# Editing a minibinder against a Thalassovita Lrp/AsnC family regulator

The binder covered one face of a helix on its target, an Lrp/AsnC family transcriptional regulator from Thalassovita, along with a neighbouring loop and strands. This surface mixed hydrophobic side chains with acidic ones.

Target sequence: MTTCVFVQIRCKPGTTYRVAEDITLREIHSELYSTSGDYDLLMKLYIPSDQDVGKFINDHLLDIPGIERSLTTLTFKAF

Starting binder, 66 residues: SPIREAARELRKSGEFGQRIAIGLLARLRRPGISESERRRIKRALARMARRFSPRQREAVEAVVAQ

Computed backbone of the complex, before any changes:
Amino acid sequence: MTTCVFVQIRCKPGTTYRVAEDITLREIHSELYSTSGDYDLLMKLYIPSDQDVGKFINDHLLDIPGIERSLTTLTFKAF
Amino acid sequence: SPIREAARELRKSGEFGQRIAIGLLARLRRPGISESERRRIKRALARMARRFSPRQREAVEAVVAQ
């Protein structure tokens, strides 16, 4: 069983496409979008339910150079 | 070359996914790239190409097949 998670990512100016390339090579997301506003990217992914979501994001995403901030949104049930 | 051809085809649209793919194609051209990184890039390009136009997909798939 997996948990559907959304992560909004803010990138250092000028780095958004390089960050997106690095995310793509990690093969962890199901969808990745360019977004407007305070964040630059929106990532959708499925994390095994027996894993710590915060640790998963920290271990697989946050060491990518250029990421300034992330905001993780858990989902519990789709209607 | 297939890489240059694919990059030209992808530039025609300028979409987010196409621009990421152009970056990945440039990485394939770097001297000294490891075989494992080459394979990883090709896998990523193949996945992305499924969402591109038929002409763009064909060009990217030619790179992946090499």

All structures and effects on binding described here were computed, not measured, and reflect how a prediction judged the interface. Each step edited the parent, meaning the best design so far.

## Step 1: Arg43 to Leu

Leucine replaced Arg43, which reached from binder helix 3 to lie against target Glu27 and form a salt bridge with it. The variant underperformed in silico. Leu43 only grazed Glu27, and losing the charge pair probably explained the cost.

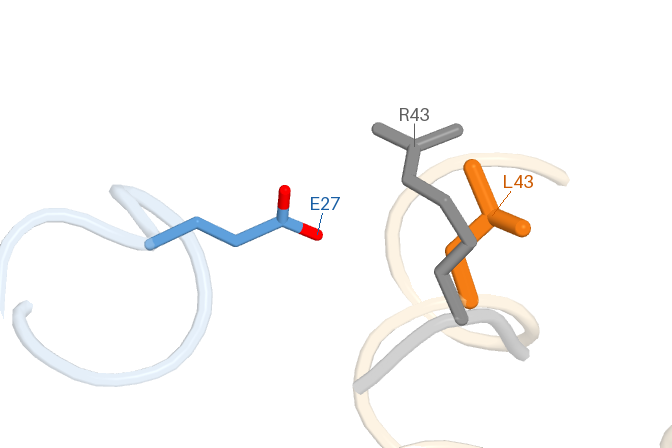
Arg43 to Leu beside target Glu27, with the old side chain gray, the new one orange and the target blue. Each close-up shows one of several predicted models, with close polar atoms joined by dashes; a bond that most other predictions lack is treated as absent in the text.

## Step 2: Phe16 to Tyr

Phe16, on binder helix 2, nestled among target Tyr17, Ala20, Leu32, Tyr33, Ser34 and Leu41. Changing it to tyrosine was expected to hurt greatly. No reliable binding pose emerged, perhaps because the added hydroxyl was costly to bury in this largely hydrophobic pocket.

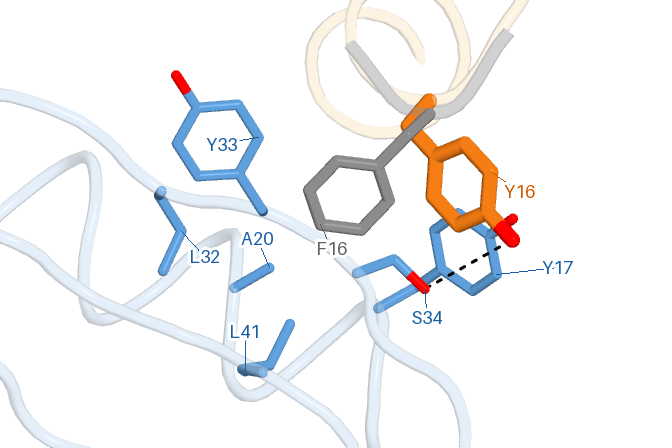
Phe16 to Tyr among target Tyr17, Ala20, Leu32, Tyr33, Ser34 and Leu41.

## Step 3: Arg19 to Phe, Arg27 to Lys, Ile41 to Val

On binder helix 2, Arg19 lay against target Tyr17 and hydrogen-bonded to it, while Arg27 formed salt bridges with target Glu21 and Asp22. Ile41, on helix 3, skimmed target Leu25. Together the edits underperformed badly in silico. The binder could not be placed confidently; disturbing the arginines' polar contacts was a plausible cause, though no edit was isolated.

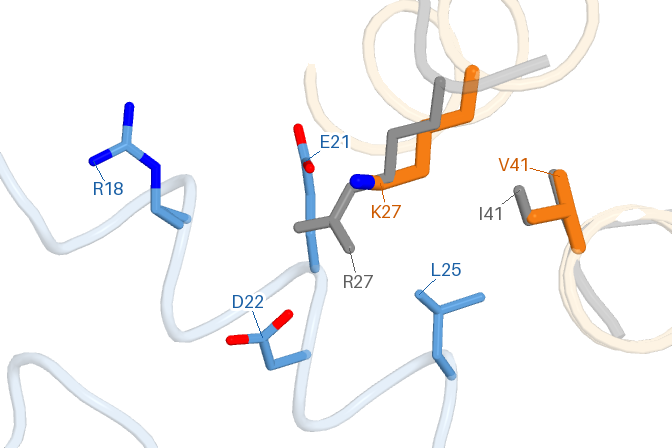
Arg27 to Lys and Ile41 to Val, with target Arg18, Glu21, Asp22 and Leu25.

## Step 4: Gly17 to Ser, Arg19 to Gln, Ile41 to Val, Arg43 to Ser

Binder Gly17 had no steady target contact, Ile41 brushed target Leu25, and Arg19 and Arg43 held target Tyr17 and Glu27, respectively. The combination was expected to hurt.

Gln19 still touched Tyr17 but lacked the hydrogen bond, and Ser43 offered Glu27 a hydrogen bond in place of a salt bridge. These weaker polar contacts may have outweighed new packing by Val41 on Leu25 and by binder Arg47 on Glu27.

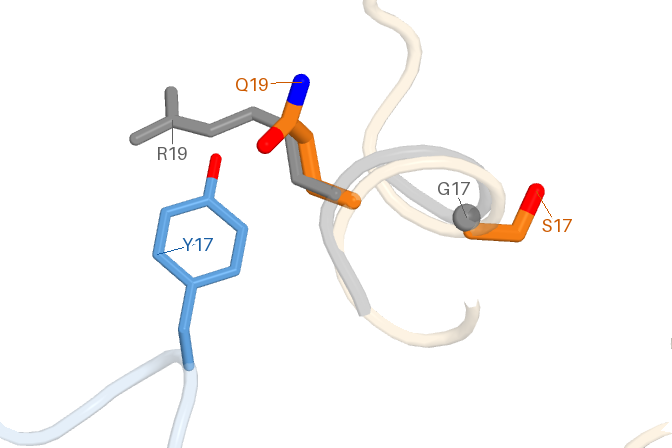
Arg19 to Gln and Gly17 to Ser near target Tyr17.

## Step 5: Glu37 to Tyr

Tyrosine replaced Glu37, a residue of binder helix 3 with no lasting target contact. This variant outperformed the starting design in silico and became the parent. Tyr37 rested on target Leu25, and binder Arg51 gained a hydrogen bond to the backbone of target Ser30. The ring probably helped by covering hydrophobic surface; removing a negative charge near an acidic target may also have contributed.

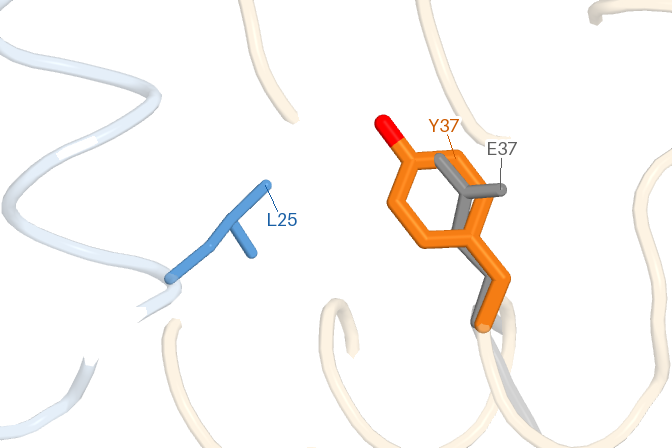
Glu37 to Tyr beside target Leu25.

## Step 6: Lys42 to His, Ala44 to Val, Gln56 to Glu, Glu61 to Leu

Ala44, on binder helix 3, only just reached target Thr24, Leu25 and Glu27. Nearby Lys42 had no steady target contact, nor did Gln56 or Glu61 on helix 4. The set was expected to help, and all four edits were carried forward.

Val44 settled against the residues alanine had grazed, and binder Arg40 met Leu25, although binder Arg43 and Met48 lost packing on Glu27 and Thr24, respectively. Valine plausibly filled a gap, but its share of the gain was not isolated.

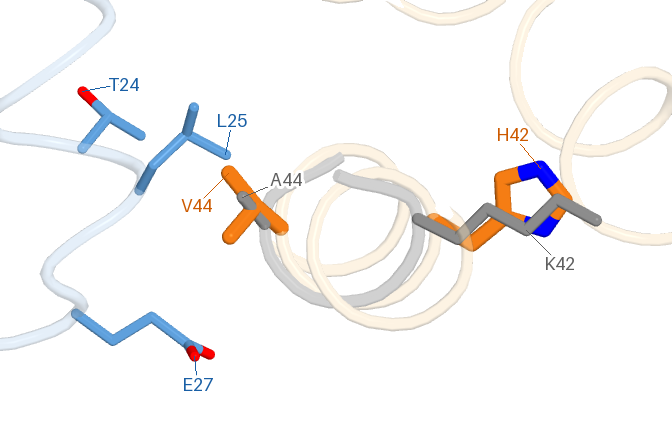
Ala44 to Val and Lys42 to His, with target Thr24, Leu25 and Glu27.

## Step 7: Ile20 to Met

Ile20, on binder helix 2, sat against target Ala20 and Glu21. Methionine here underperformed by a wide margin in silico. It kept those contacts, while binder Phe16 lost touch with target Leu32 and Tyr33. A longer, more flexible chain may have fitted poorly between the helices, though the contacts did not explain so large a drop.

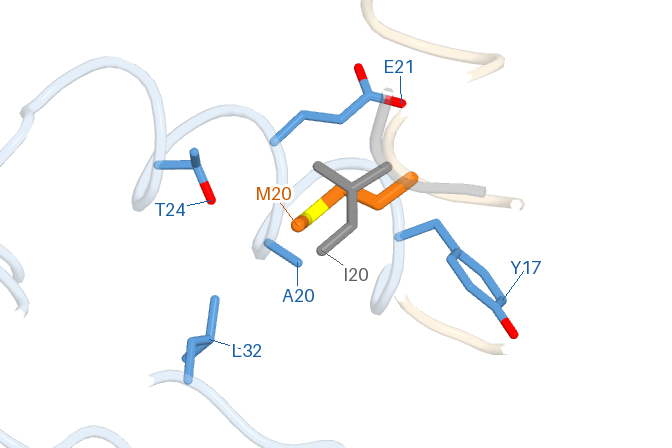
Ile20 to Met among target Tyr17, Ala20, Glu21, Thr24 and Leu32.

## Step 8: Gly23 to Ala, Leu24 to Tyr, Arg40 to Met

On binder helix 2, Gly23 grazed target Glu21 and Leu24 covered target Glu21 and Leu25; Arg40, on helix 3, also met Leu25. These edits were expected to hurt severely. The binder adopted a different pose, with Tyr24 hydrogen-bonding to target Asp22 and Arg26, and Met40 against target Arg26 and His60. Added bulk on helix 2 may have prevented the original fit.

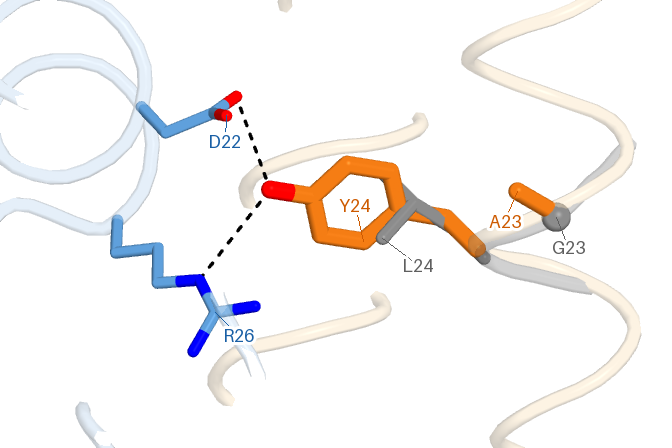
Leu24 to Tyr and Gly23 to Ala near target Asp22 and Arg26, with the old binder laid onto the new pose.

## Step 9: Phe16 to Tyr

Tyrosine was tried in the current parent, where binder Phe16 still occupied the pocket between the target's helix and strands. It underperformed heavily in silico. Tyr16 retained target Tyr17 and Ser34 but lost Ala20, Leu32, Tyr33 and Leu41, suggesting that the hydroxyl kept the ring from seating fully.

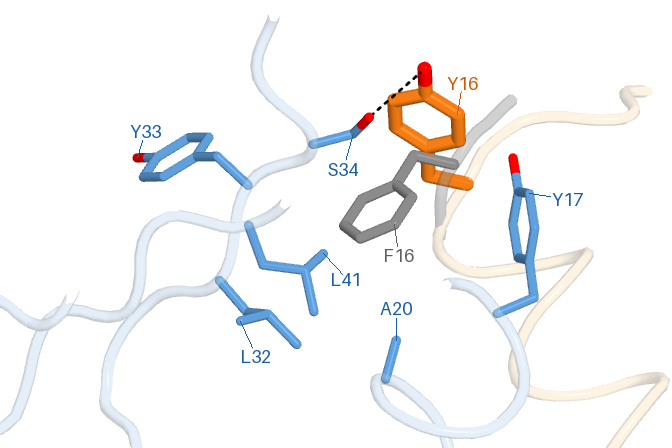
Phe16 to Tyr, with target Tyr17, Ala20, Leu32, Tyr33, Ser34 and Leu41.

## Step 10: Gly17 to Glu, Ile20 to Val, Leu24 to Ile

Along binder helix 2, Gly17 had no steady partner, Ile20 touched target Ala20 and Glu21, and Leu24 touched target Glu21 and Leu25. The variant outperformed the parent in silico and replaced it.

Val20 added target Tyr17 to the earlier contacts, Ile24 added target Thr24, and binder Met48 regained Thr24; binder Glu17 remained unengaged. Compact, beta-branched side chains may have let the helices fit more closely. Binder Phe16 lost target Leu32 and Tyr33 here too, so that loss alone was unlikely to explain step 7.

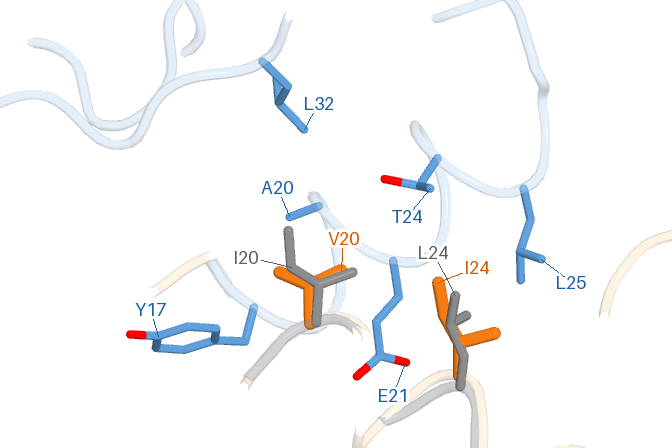
Ile20 to Val and Leu24 to Ile, with target Tyr17, Ala20, Glu21, Thr24, Leu25 and Leu32.

## Step 11: Gly23 to Asn, Ile24 to Arg, Arg43 to Lys, Val44 to Ile

Binder Gly23 skimmed target Glu21, and Ile24 covered target Glu21, Thr24 and Leu25. Arg43 paired with target Glu27, while Val44 lay against Leu25 and Glu27. The edits were expected to hurt substantially. No dependable pose was found. Burying a charge at position 24 or crowding the interface could each have been responsible.

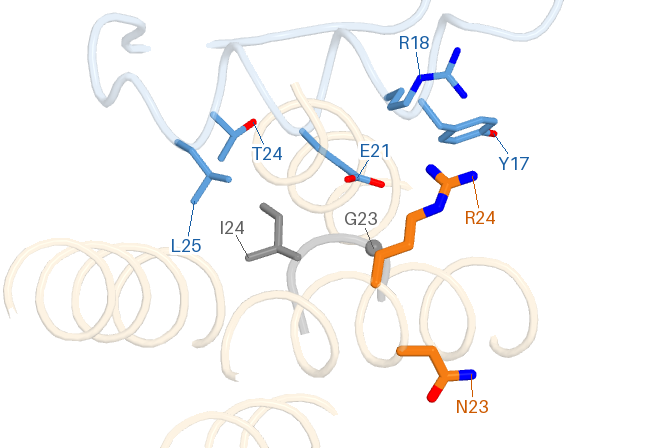
Ile24 to Arg and Gly23 to Asn, laid onto the parent's pose beside target Tyr17, Arg18, Glu21, Thr24 and Leu25.

## Step 12: Phe16 to Leu, Arg19 to Glu, Arg27 to Lys, Ile41 to Val

Binder Phe16 filled its pocket, Arg19 hydrogen-bonded to target Tyr17, Arg27 bridged target Glu21 and Asp22, and Ile41 brushed target Leu25. This variant underperformed sharply in silico. Leu16 fell short of target Ala20 and Leu41, Glu19 lacked the hydrogen bond, and Lys27 paired with Glu21 but not Asp22. Val41 changed little. The losses probably added up.

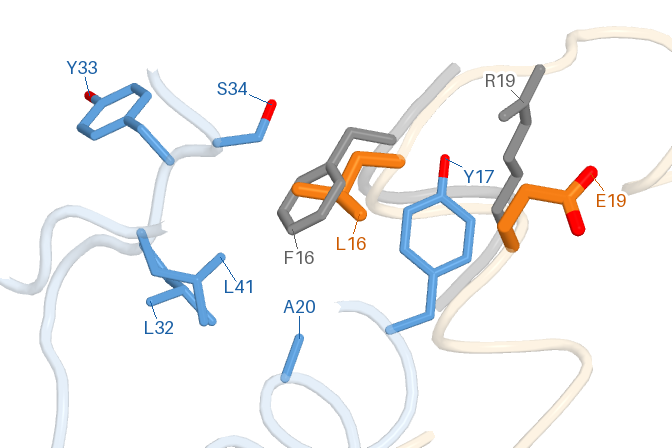
Phe16 to Leu and Arg19 to Glu, with target Tyr17, Ala20, Leu32, Tyr33, Ser34 and Leu41.

## Step 13: Phe16 to Tyr, Arg19 to Tyr, Arg43 to Tyr

Tyrosines replaced the binder's pocket phenylalanine and the arginines that held target Tyr17 and Glu27. The change was expected to hurt a great deal. Tyr16 lost target Ala20 and Leu41, as in step 9. Tyr19 and Tyr43 touched the old partners without the hydrogen bond or salt bridge, and a new bridge from binder Arg47 to Glu27 apparently could not compensate.

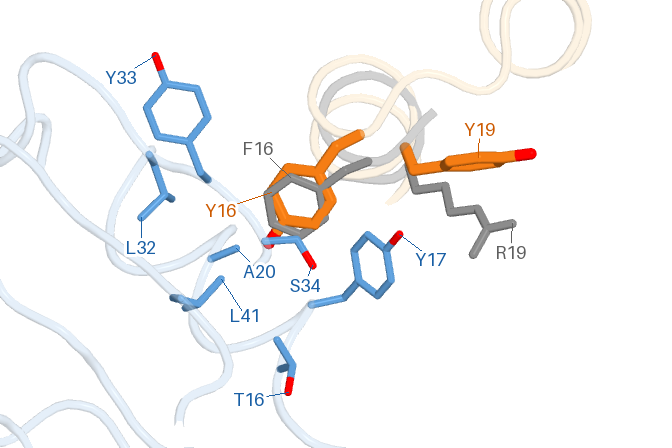
Phe16 to Tyr and Arg19 to Tyr among target residues including Tyr17, Ala20, Ser34 and Leu41.

## Step 14: Arg27 to Lys

Binder Arg27, which bridged target Glu21 and Asp22 and leaned on Leu25, became lysine. The variant underperformed drastically in silico, and its placement was uncertain. Positive charge alone seemed insufficient: arginine's longer reach and broad guanidinium group can span neighbouring carboxylates more readily than lysine's amine.

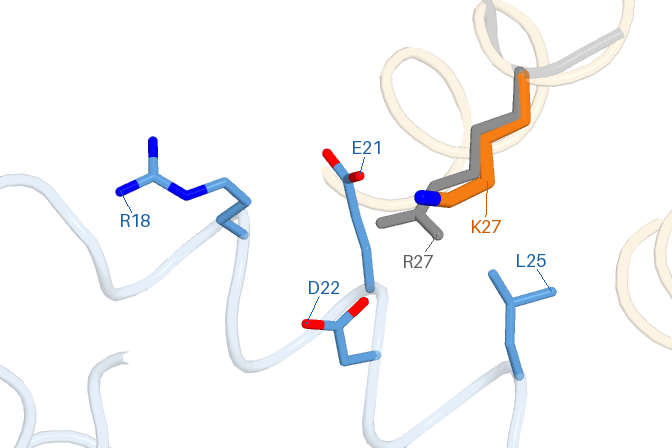
Arg27 to Lys, laid onto the parent's pose near target Arg18, Glu21, Asp22 and Leu25.

## Step 15: Ile3 to Pro, Ile24 to Leu, Arg29 to Glu

Binder Ile3, on helix 1, and Arg29, on helix 2, had no steady target contacts, whereas Ile24 met target Glu21, Thr24 and Leu25. The variant roughly matched the parent in silico and was not kept. Binder Leu24 and Met48 lost Thr24, while Phe16 regained target Leu32 and Tyr33. Either isomer thus seemed acceptable at position 24.

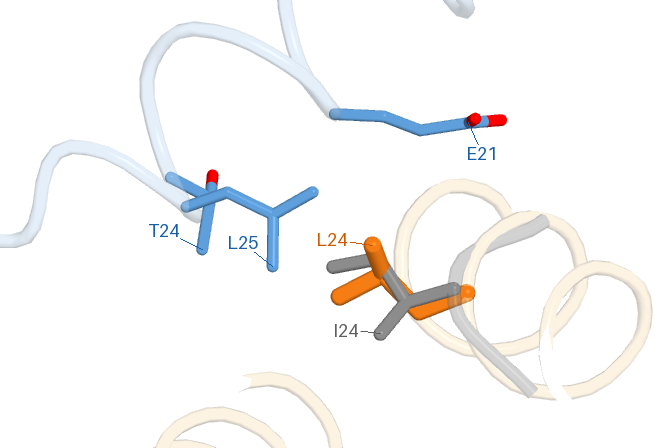
Ile24 to Leu beside target Glu21, Thr24 and Leu25.

## Step 16: Arg19 to Ile, Val20 to Ile, Arg27 to Ser, Arg40 to Phe

Binder Arg19 held target Tyr17, Val20 met target Tyr17, Ala20 and Glu21, Arg27 bridged target Glu21 and Asp22, and Arg40 grazed target Leu25 and Glu27. The set was expected to hurt badly. No trustworthy pose remained, plausibly because three arginines facing an acidic surface had gone at once.

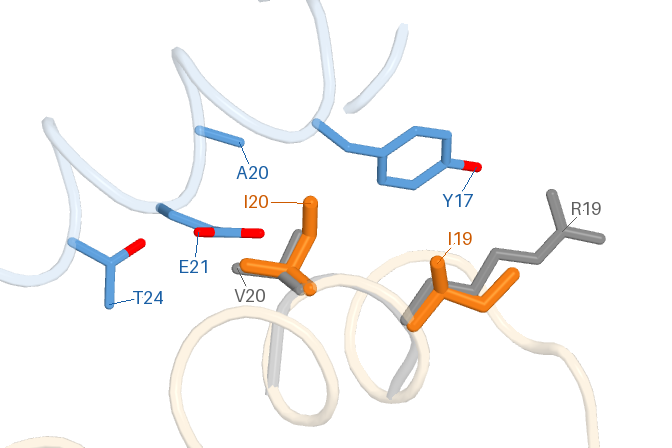
Val20 to Ile and Arg19 to Ile, laid onto the parent's pose with target Tyr17, Ala20, Glu21 and Thr24.

## Step 17: Arg27 to Gly, Arg40 to Leu, Met48 to Phe

Binder Arg27 paired with target Glu21 and Asp22, Arg40 lay near target Leu25 and Glu27, and Met48, on helix 3, touched target Thr24. The variant greatly underperformed in silico and could not be positioned reliably. Glycine cannot make those salt bridges and tends to destabilize helices, though the other edits may also have mattered.

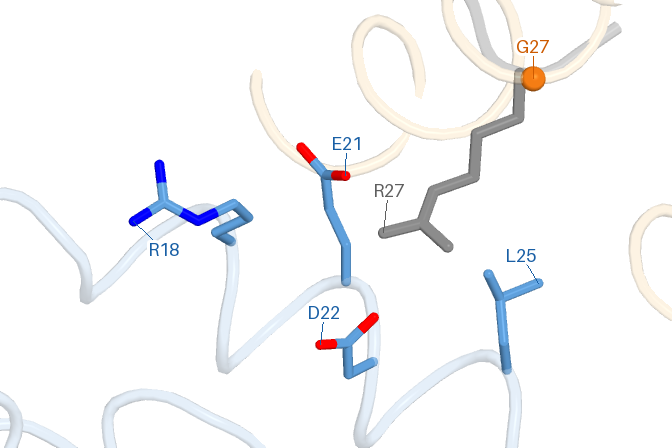
Arg27 to Gly, laid onto the parent's pose beside target Arg18, Glu21, Asp22 and Leu25.

## Step 18: Arg40 to Glu

Glutamate reversed the charge of binder Arg40, which made only glancing contact with target Leu25 and Glu27. This was expected to hurt severely, and no convincing pose emerged. Such light contacts did not explain the result, but repulsion from Glu27 and the surrounding acidic surface could have.

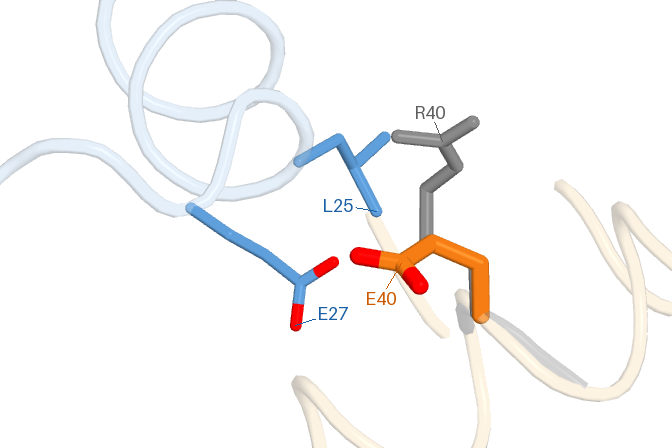
Arg40 to Glu, laid onto the parent's pose near target Leu25 and Glu27.

## The final design and what this target wants

The best design came from step 10 and far outperformed the start in silico, with a confidently predicted interface. It carried Gly17 to Glu, Ile20 to Val, Leu24 to Ile, Glu37 to Tyr, Lys42 to His, Ala44 to Val, Gln56 to Glu and Glu61 to Leu.

Final sequence: SPIREAARELRKSGEFEQRVAIGILARLRRPGISESYRRRIHRVLARMARRFSPREREAVLAVVAQ

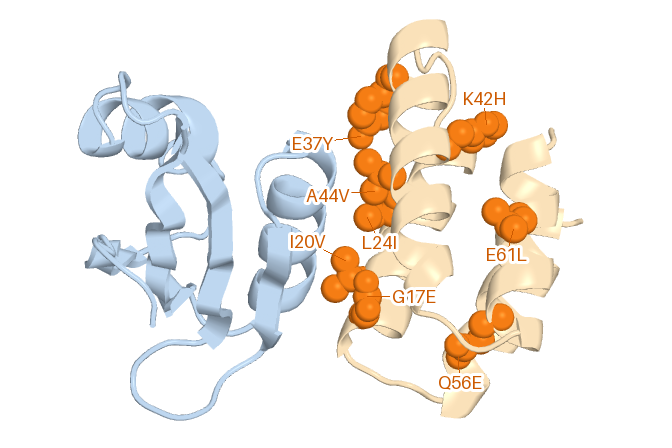
The final complex, with the target pale blue, the binder pale orange and side chains that differ from the start as orange spheres.

The predictions favored a compact hydrophobic centre on the binder: phenylalanine at 16 against target Tyr17, Ala20, Ser34 and Leu41, with valine at 20 and isoleucine or leucine at 24 along the target helix. From binder helix 3, Val44 and Met48 covered the patch around target Thr24, Leu25 and Glu27. Tyrosine at 37 was favored when introduced, although it was not among the final design's main contacts.

Around that centre, the predictions favored binder arginines: at 27 for target Glu21 and Asp22, at 43 for target Glu27 and, less certainly because it was never edited alone, at 19 for target Tyr17. They argued against tyrosine at 16, methionine at 20, lysine at 27, glutamate at 40 and leucine at 43. Bulky or charged residues at binder position 24 also looked unfavorable, though that evidence came only from combined edits.